A helical minibinder for phosphoribosylglycinamide formyltransferase 1

The starting design was an 81-residue minibinder that laid two helices across a largely helical face of its target, bacterial phosphoribosylglycinamide formyltransferase 1.

Target sequence: MIDEEILFIGDSSRWSKLAAESLKCTFAEVDARFWDYGDTPLDFRDDFACDRIFTFKADWVLTPAVLGRVRKTAINFHPSIPDYRGVGGYNFALLDGRRIFGAMCHHIVDEIDSGPIIKVQRFPILPAESVDALRERTASYCLTLFYEILHTIAERRTLPLAASERWGQRLFTRKMLAELEASDLLATPPLKISA

Starting binder: GKKEEDKEFLEELIDDLENMIDWFEKMSKYIKKRKKKKKDDDDDDDDDEEVEELLEELQYIKKEFQDLLEKLQELLEELEN

In silico complex, binder last:
């Protein structure tokens, strides 16, 4: 058990709960919080401090004040390739006709999905894969990447730096995702009356 | 051509799925090992039940990957004929 204080923030999914459990198996003190978009905001004491932050599939945006109280590292796990900053990467990747998707992790900085990239784990998109199926597969790769990085830290090895990877220019927002989802519903043909 | 590209794609995917299954097995064992040690120090049954549900979910995920792997291996064999 490593004697460090850890903050974990994830969504309420089984994936985030499994990631948090692996942290609790590794570090002596883990504060695990699960937050979904629209939940009551997380509250941090003025004297908050910790050794590391891990965010995993998280919609919560850490403030500079909280980030400034991290002694060692703050790492986000993003269920997408770097081309898709923000939300809905699997929706937009399928819309774009991508054959390769991925999960990645990066150091957290003030700007959303823009910090130094640690690793991108790419994998093939299956033929005719649905949004729901791709989302679940991406989360699974995100979890195995999380496990890999956790053991790198636990073994006191240097984290990789993916210097050849570059973030995409565009931030995909919840408004953009909602418009895409509404478009899919409008593309569904009305029920036809038999002749 | 297209047959050789499809074969290479399937081989890469099969390798990826085998690696993923191995990771899920390692993670399951890691969580089980730490939980047994913690149980000896602590009597909270609610924590045990939640962890067991998560471990069952992990086994279900692993089985889904195993089923997909089997289907892809069959498809690869058909391409090699």
């Amino acid at each position: 058990m490593i004697d460090e204080e850890i903050l974990f923030i994830g969504d309420s999914s089984r994936w985030s709960k499994l990631a948090a459990e692996s942290l609790k198996c590794t570090f002596a003190e883990v504060d695990a919080r699960f937050w979904d978009y629209g939940d009551t905001p997380l509250d941090f004491r003025d004297d908050f401090a910790c050794d590391r932050i891990f965010t995993f599939k998280a919609d919560w945006v850490l403030t500079p004040a909280v980030l400034g109280r991290v002694r060692k590292t703050a790492i986000n796990f993003h269920p997408s390739i770097p081309d898709y900053r923000g939300v809905g990467g699997y929706n937009f990747a399928l819309l774009d006709g991508r054959r390769i998707f991925g999960a990645m992790c990066h150091h957290i900085v003030d700007e959303i999905d823009s910090g130094p990239i640690i690793k991108v784990q790419r994998f093939p998109i299956l033929p005719a894969e649905s949004v729901d199926a791709l989302r679940e597969r991406t989360a699974s790769y995100c979890l195995t990447l999380f496990y890999e990085i956790l053991h790198t830290i636990a073994e006191r090895r240097t984290l990789p730096l993916a210097a050849s990877e570059r973030w995409g220019q565009r931030l995909f927002t919840r408004k953009m995702l909602a418009e895409l989802e509404a478009s899919d519903l409008l593309a569904t043909p009305p029920l036809k009356i038999s002749a | 051509g297209k047959k050789e590209e499809d074969k290479e794609f399937l081989e890469e995917l099969i390798d990826d799925l085998e690696n993923m299954i191995d990771w899920f097995e390692k993670m399951s064992k890691y969580i089980k090992k730490r939980k047994k040690k913690k149980k000896d120090d602590d009597d909270d049954d609610d924590d045990d039940e939640e962890v067991e549900e998560l471990l069952e979910e992990l086994q279900y995920i692993k089985k889904e990957f195993q089923d997909l792997l089997e289907k892809l291996q069959e498809l690869l064999e058909e391409l090699e004929n």

The binder's first helix ran from target Pro124 and Leu126, past Tyr141 and Tyr147, to Cys25. Its second helix covered target Arg14, Trp15 and Leu18. All structures and changes in binding described here were computed, and none was checked by experiment. Each mutant was made from, and compared with, the best design so far, called the template.

1. M20G removed a first-helix side chain that rested on target Ser140, Tyr141 and Thr144. The mutation was predicted to make the design bind worse, and was dropped. Gly20 only grazed target Thr144. Glycine probably left a gap, and its flexibility may also have loosened the helix.

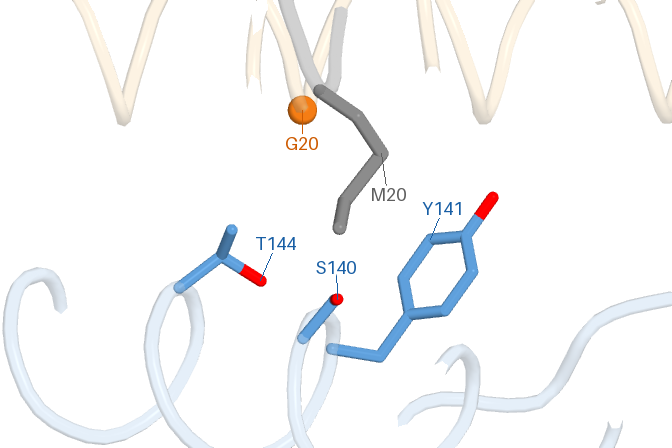
M20G beside target Ser140, Tyr141 and Thr144, with the old side chain in gray, the new residue in orange and the target's residues in blue. Only one of the repeated predictions is pictured each time, with dashes for its possible hydrogen bonds; some don't hold up in repeat predictions, and the text doesn't count them.

2. I31V and R34Q changed the end of the first helix, where Ile31 touched target Glu21 and Arg34 touched target Met1 and Cys25. Modelled with the target, this mutant was seemingly a far weaker binder, so the template stood. No reliable pose emerged to explain the loss, and neither mutation could be blamed alone.

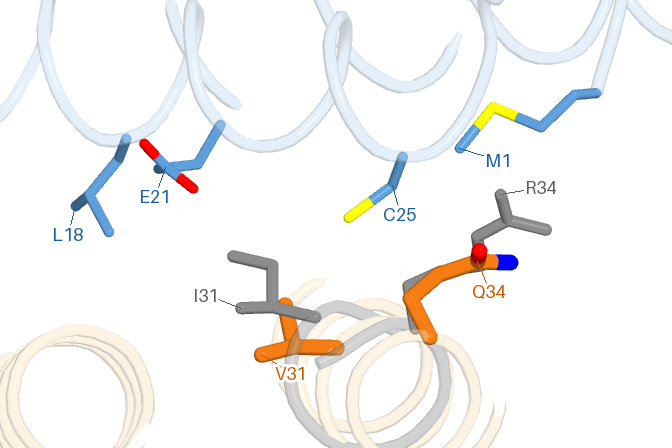
I31V and R34Q with target Met1, Leu18, Glu21 and Cys25.

3. L54Y replaced a second-helix leucine lying against target Lys17 and Leu18. The change seemed to do little to predicted binding and was not kept. Tyr54 retained both neighbours and reached target Glu21. This partly charged patch apparently had room for a ring but offered it little reward.

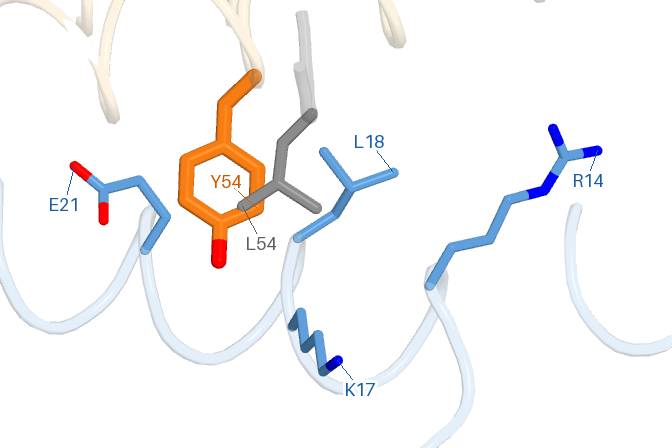
L54Y with target Arg14, Lys17, Leu18 and Glu21.

4. L13Y and L58M altered both helices: Leu13 had touched target Pro124 and Leu126, and Leu58 target Leu18. After these mutations, the binder was expected to bind tighter, and it became the template. Tyr13 hydrogen-bonded to target Arg137 and leaned on target Tyr141, while Met58 spanned target Leu18 and Tyr147. Longer reach may have helped at either position, but their contributions were not separated.

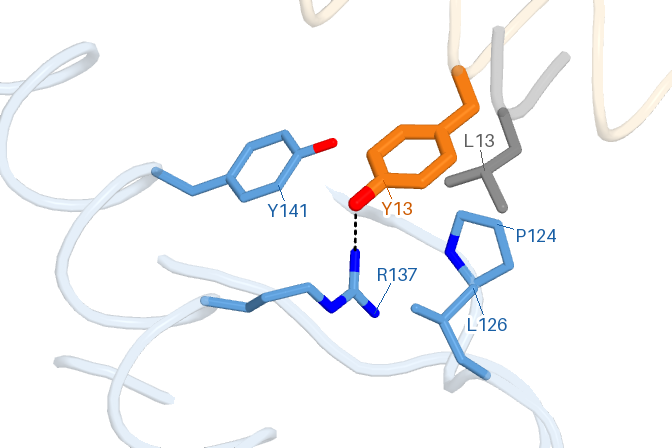
L13Y with target Pro124, Leu126, Arg137 and Tyr141.

5. F24K put lysine in place of a first-helix ring seated against target Leu143 and Tyr147. Its effect on computed binding was severely detrimental, and it was discarded. The binder could no longer be placed with confidence. A likely cause was the cost of burying a charge against nonpolar side chains.

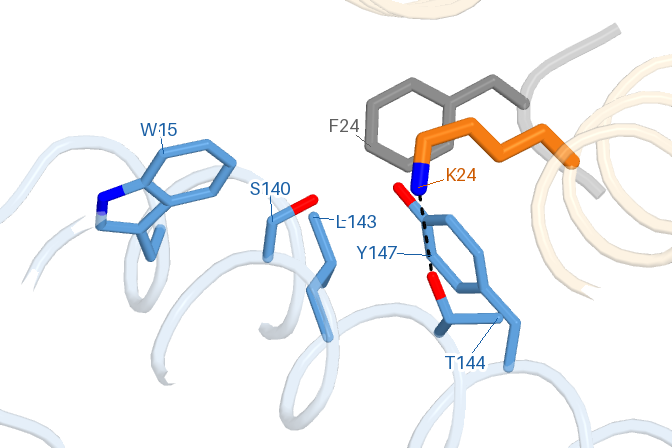
F24K with target Trp15, Ser140, Leu143, Thr144 and Tyr147.

6. R34K and E57Y replaced two charged residues. In the template, Arg34 touched target Lys24 and Cys25, hydrogen-bonding to the lysine's backbone, while Glu57 formed a salt bridge with target Arg14. The pair made the design bind about the same in prediction, and was left behind. Lys34 kept only target Cys25, whereas Tyr57 lay against target Arg14 and Trp15 and hydrogen-bonded to Glu136. Gains and losses may have cancelled.

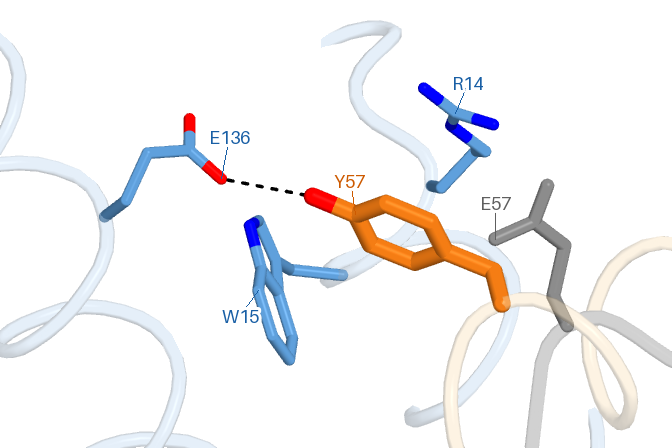
E57Y with target Arg14, Trp15 and Glu136.

7. M20W enlarged the residue nestled among target Ser140, Tyr141 and Thr144. In the modelled complex, this mutant appeared a much weaker binder, so Met20 stayed. No dependable pose was found. Taken with the glycine result, this suggested a space that needed filling but could not hold a broad, rigid ring system.

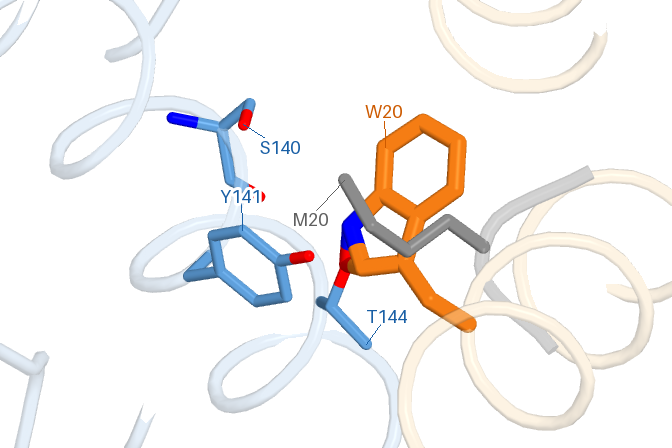
M20W with target Ser140, Tyr141 and Thr144.

8. F9I exchanged a ring early in the first helix, resting on target Pro124, for a smaller branched side chain. The change seemed to help predicted binding and joined the template. Ile9 still touched the proline, as binder Glu12 now did too. Binder Asp16 gained a hydrogen bond to target Tyr141, while Tyr13 traded its bond to target Arg137 for packing. Less bulk may have let this stretch of helix settle better.

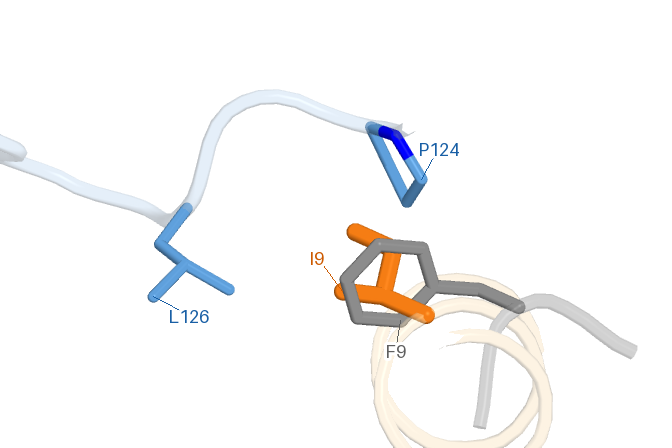
F9I with target Pro124 and Leu126.

9. W23N and M58V shortened a side chain on each helix. Trp23 had covered target Thr144, Tyr147, Glu148 and His151, and Met58 had touched target Leu18. Afterwards, the binder was expected to bind much as before, and the template was retained. In a shifted pose, Asn23 hydrogen-bonded to target Thr144, Glu148 and His151, while Val58 made only glancing contact. The new polar bonds perhaps offset the lost packing.

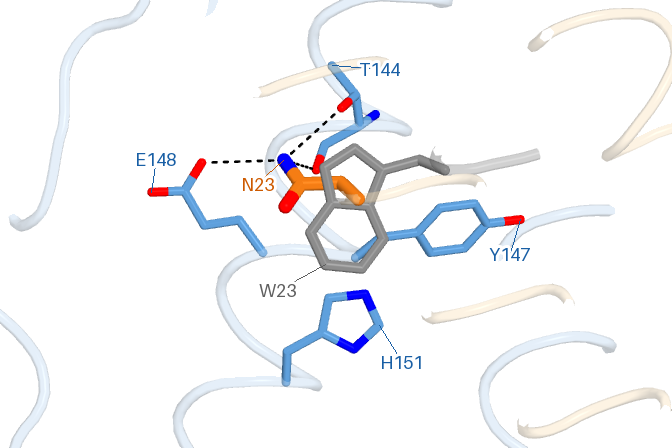
W23N with target Thr144, Tyr147, Glu148 and His151.

10. E5N and Y13H changed the early first helix, where Glu5 formed a salt bridge with target Arg99 and Tyr13 lay on target Leu126 and Arg137. Their predicted effect was strongly detrimental, and neither was kept. The binder shifted, and Asn5 found no lasting partner. His13 hydrogen-bonded to target Arg137 and Tyr141, but binder Asp16 lost its bond to that tyrosine, and binder Glu64 its salt bridge to target Arg14. These losses may have dominated, with either mutation responsible.

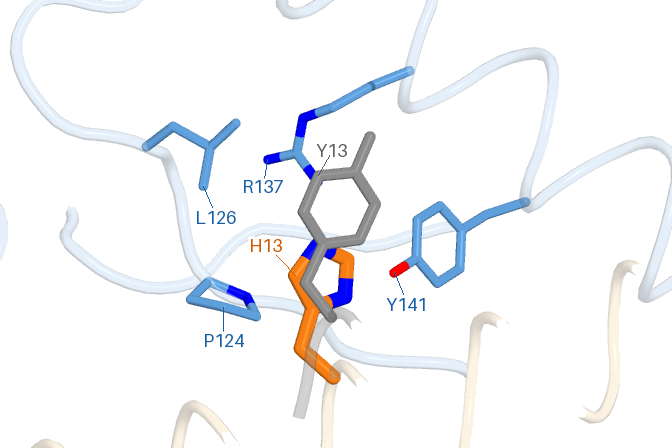
Y13H with target Pro124, Leu126, Arg137 and Tyr141.

11. Y13E put an acid in place of the ring lying on target Leu126 and Arg137. It was computed to make the design bind worse, so Tyr13 remained. Glu13 formed a salt bridge with target Arg137, hydrogen-bonded to Tyr141 and touched Pro124. These interactions probably did not repay the loss of the ring and the cost of stripping water from a charge.

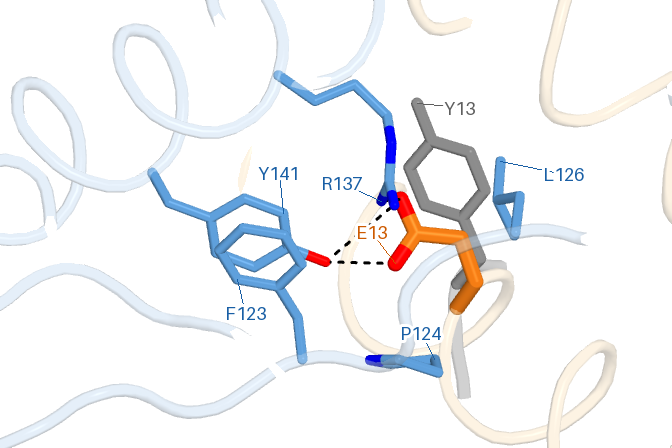
Y13E with target Phe123, Pro124, Leu126, Arg137 and Tyr141.

12. Y13D placed a shorter acid at the same site, where tyrosine met target Leu126 and Arg137. As modelled, this mutant was seemingly a far weaker binder, and it was set aside. The pose moved, and Asp13 contacted target Phe123, Pro124 and Tyr141 without pairing with Arg137. Binder Glu5 also lost target Arg99. Aspartate plausibly paid glutamate's penalties without the compensating salt bridge.

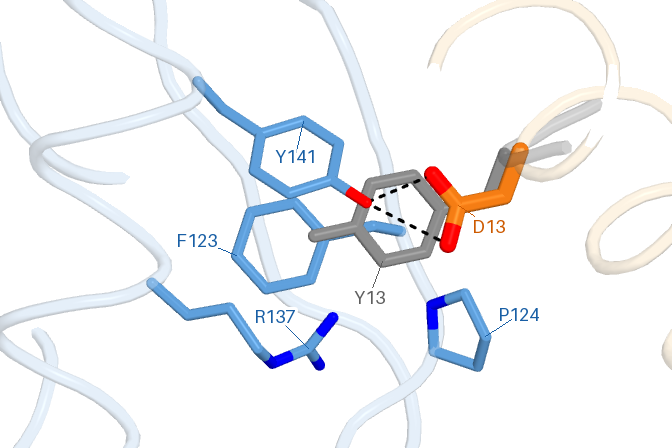
Y13D with target Phe123, Pro124, Arg137 and Tyr141, the old binder superimposed on the new pose.

13. F24T and R34D altered the first helix, where Phe24 sat against target Leu143 and Tyr147, and Arg34 against target Cys25. The changes seemed to help computed binding, and both entered the template. Thr24 kept contact with target Tyr147, and Asp34 hydrogen-bonded to the backbone of target Met1. Binder Trp23 left target Thr144 and Tyr147 and gained a hydrogen bond to Glu148. An acid may suit the target's amino terminus, and threonine avoids lysine's charge, but neither mutation was tested alone.

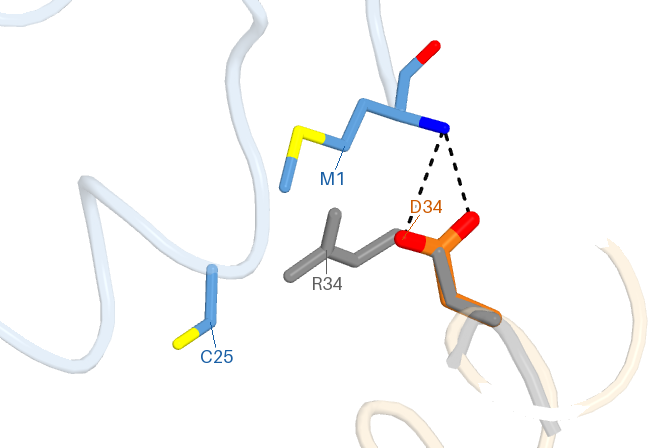
R34D with target Met1 and Cys25, the old binder superimposed on the new pose.

14. D16M and E57Q removed an acid from each helix. Asp16 had touched and hydrogen-bonded to target Tyr141, and Glu57 had rested on target Leu18. After these mutations, the binder was predicted to bind far more loosely, and the template stood. No trustworthy pose remained. Losing the bond to target Tyr141 was a plausible cause, since Glu57 had been replaced in mutant 6 with little net effect, though in an earlier template.

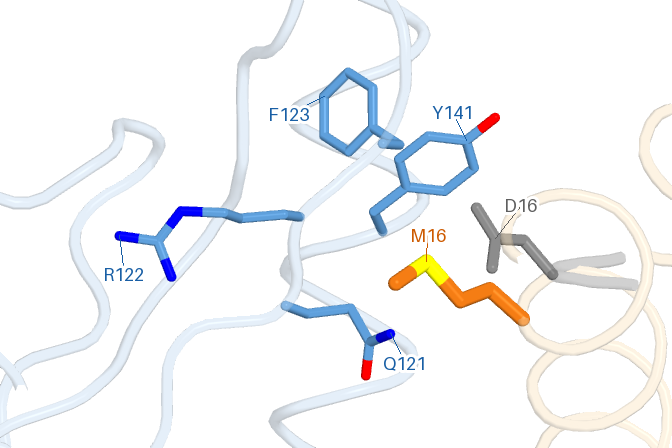
D16M with target Gln121, Arg122, Phe123 and Tyr141.

15. M20L and D34W replaced the methionine against target Ser140, Tyr141 and Thr144 and the aspartate bonded to target Met1. The effect on predicted binding was highly detrimental, and both were rejected. The binder's placement became uncertain. Branched leucine may have fitted poorly, or tryptophan may have crowded the target's terminus; the pair could not distinguish these explanations.

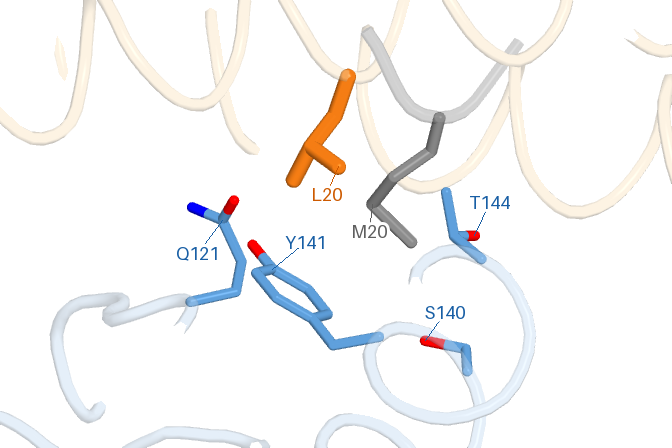
M20L with target Gln121, Ser140, Tyr141 and Thr144.

The best design overall was mutant 13, carrying F9I, L13Y, F24T, R34D and L58M. It was predicted to bind far better than the starting design, with a confidently modelled interface.

Final binder: GKKEEDKEILEEYIDDLENMIDWTEKMSKYIKKDKKKKKDDDDDDDDDEEVEELLEEMQYIKKEFQDLLEKLQELLEELEN

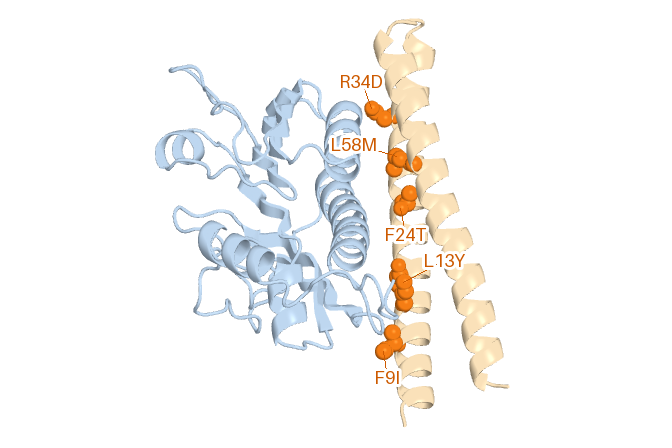
The whole final complex, with the target in pale blue, the binder in pale orange and side chains that differ from the start as orange spheres.

The predictions favored an interface carried mainly by the binder's first helix. The clearest preferences were flexible, nonpolar Met20 against target Ser140, Tyr141 and Thr144, aromatic Tyr13 against target Leu126 and Arg137, and compact Ile9 on target Pro124. Paired mutations gave less direct support to acids at binder positions 5, 16 and 34, facing target Arg99, Tyr141 and Met1 respectively, and to uncharged Thr24 and Met58 beside target Tyr147. Binder positions 23, 54 and 57 tolerated quite different side chains in some settings.

The predictions argued against glycine or tryptophan at binder position 20, lysine at 24 and acids at 13. They favored side chains that matched the local shape and polarity, and an added hydrogen bond or salt bridge was no guarantee of a gain.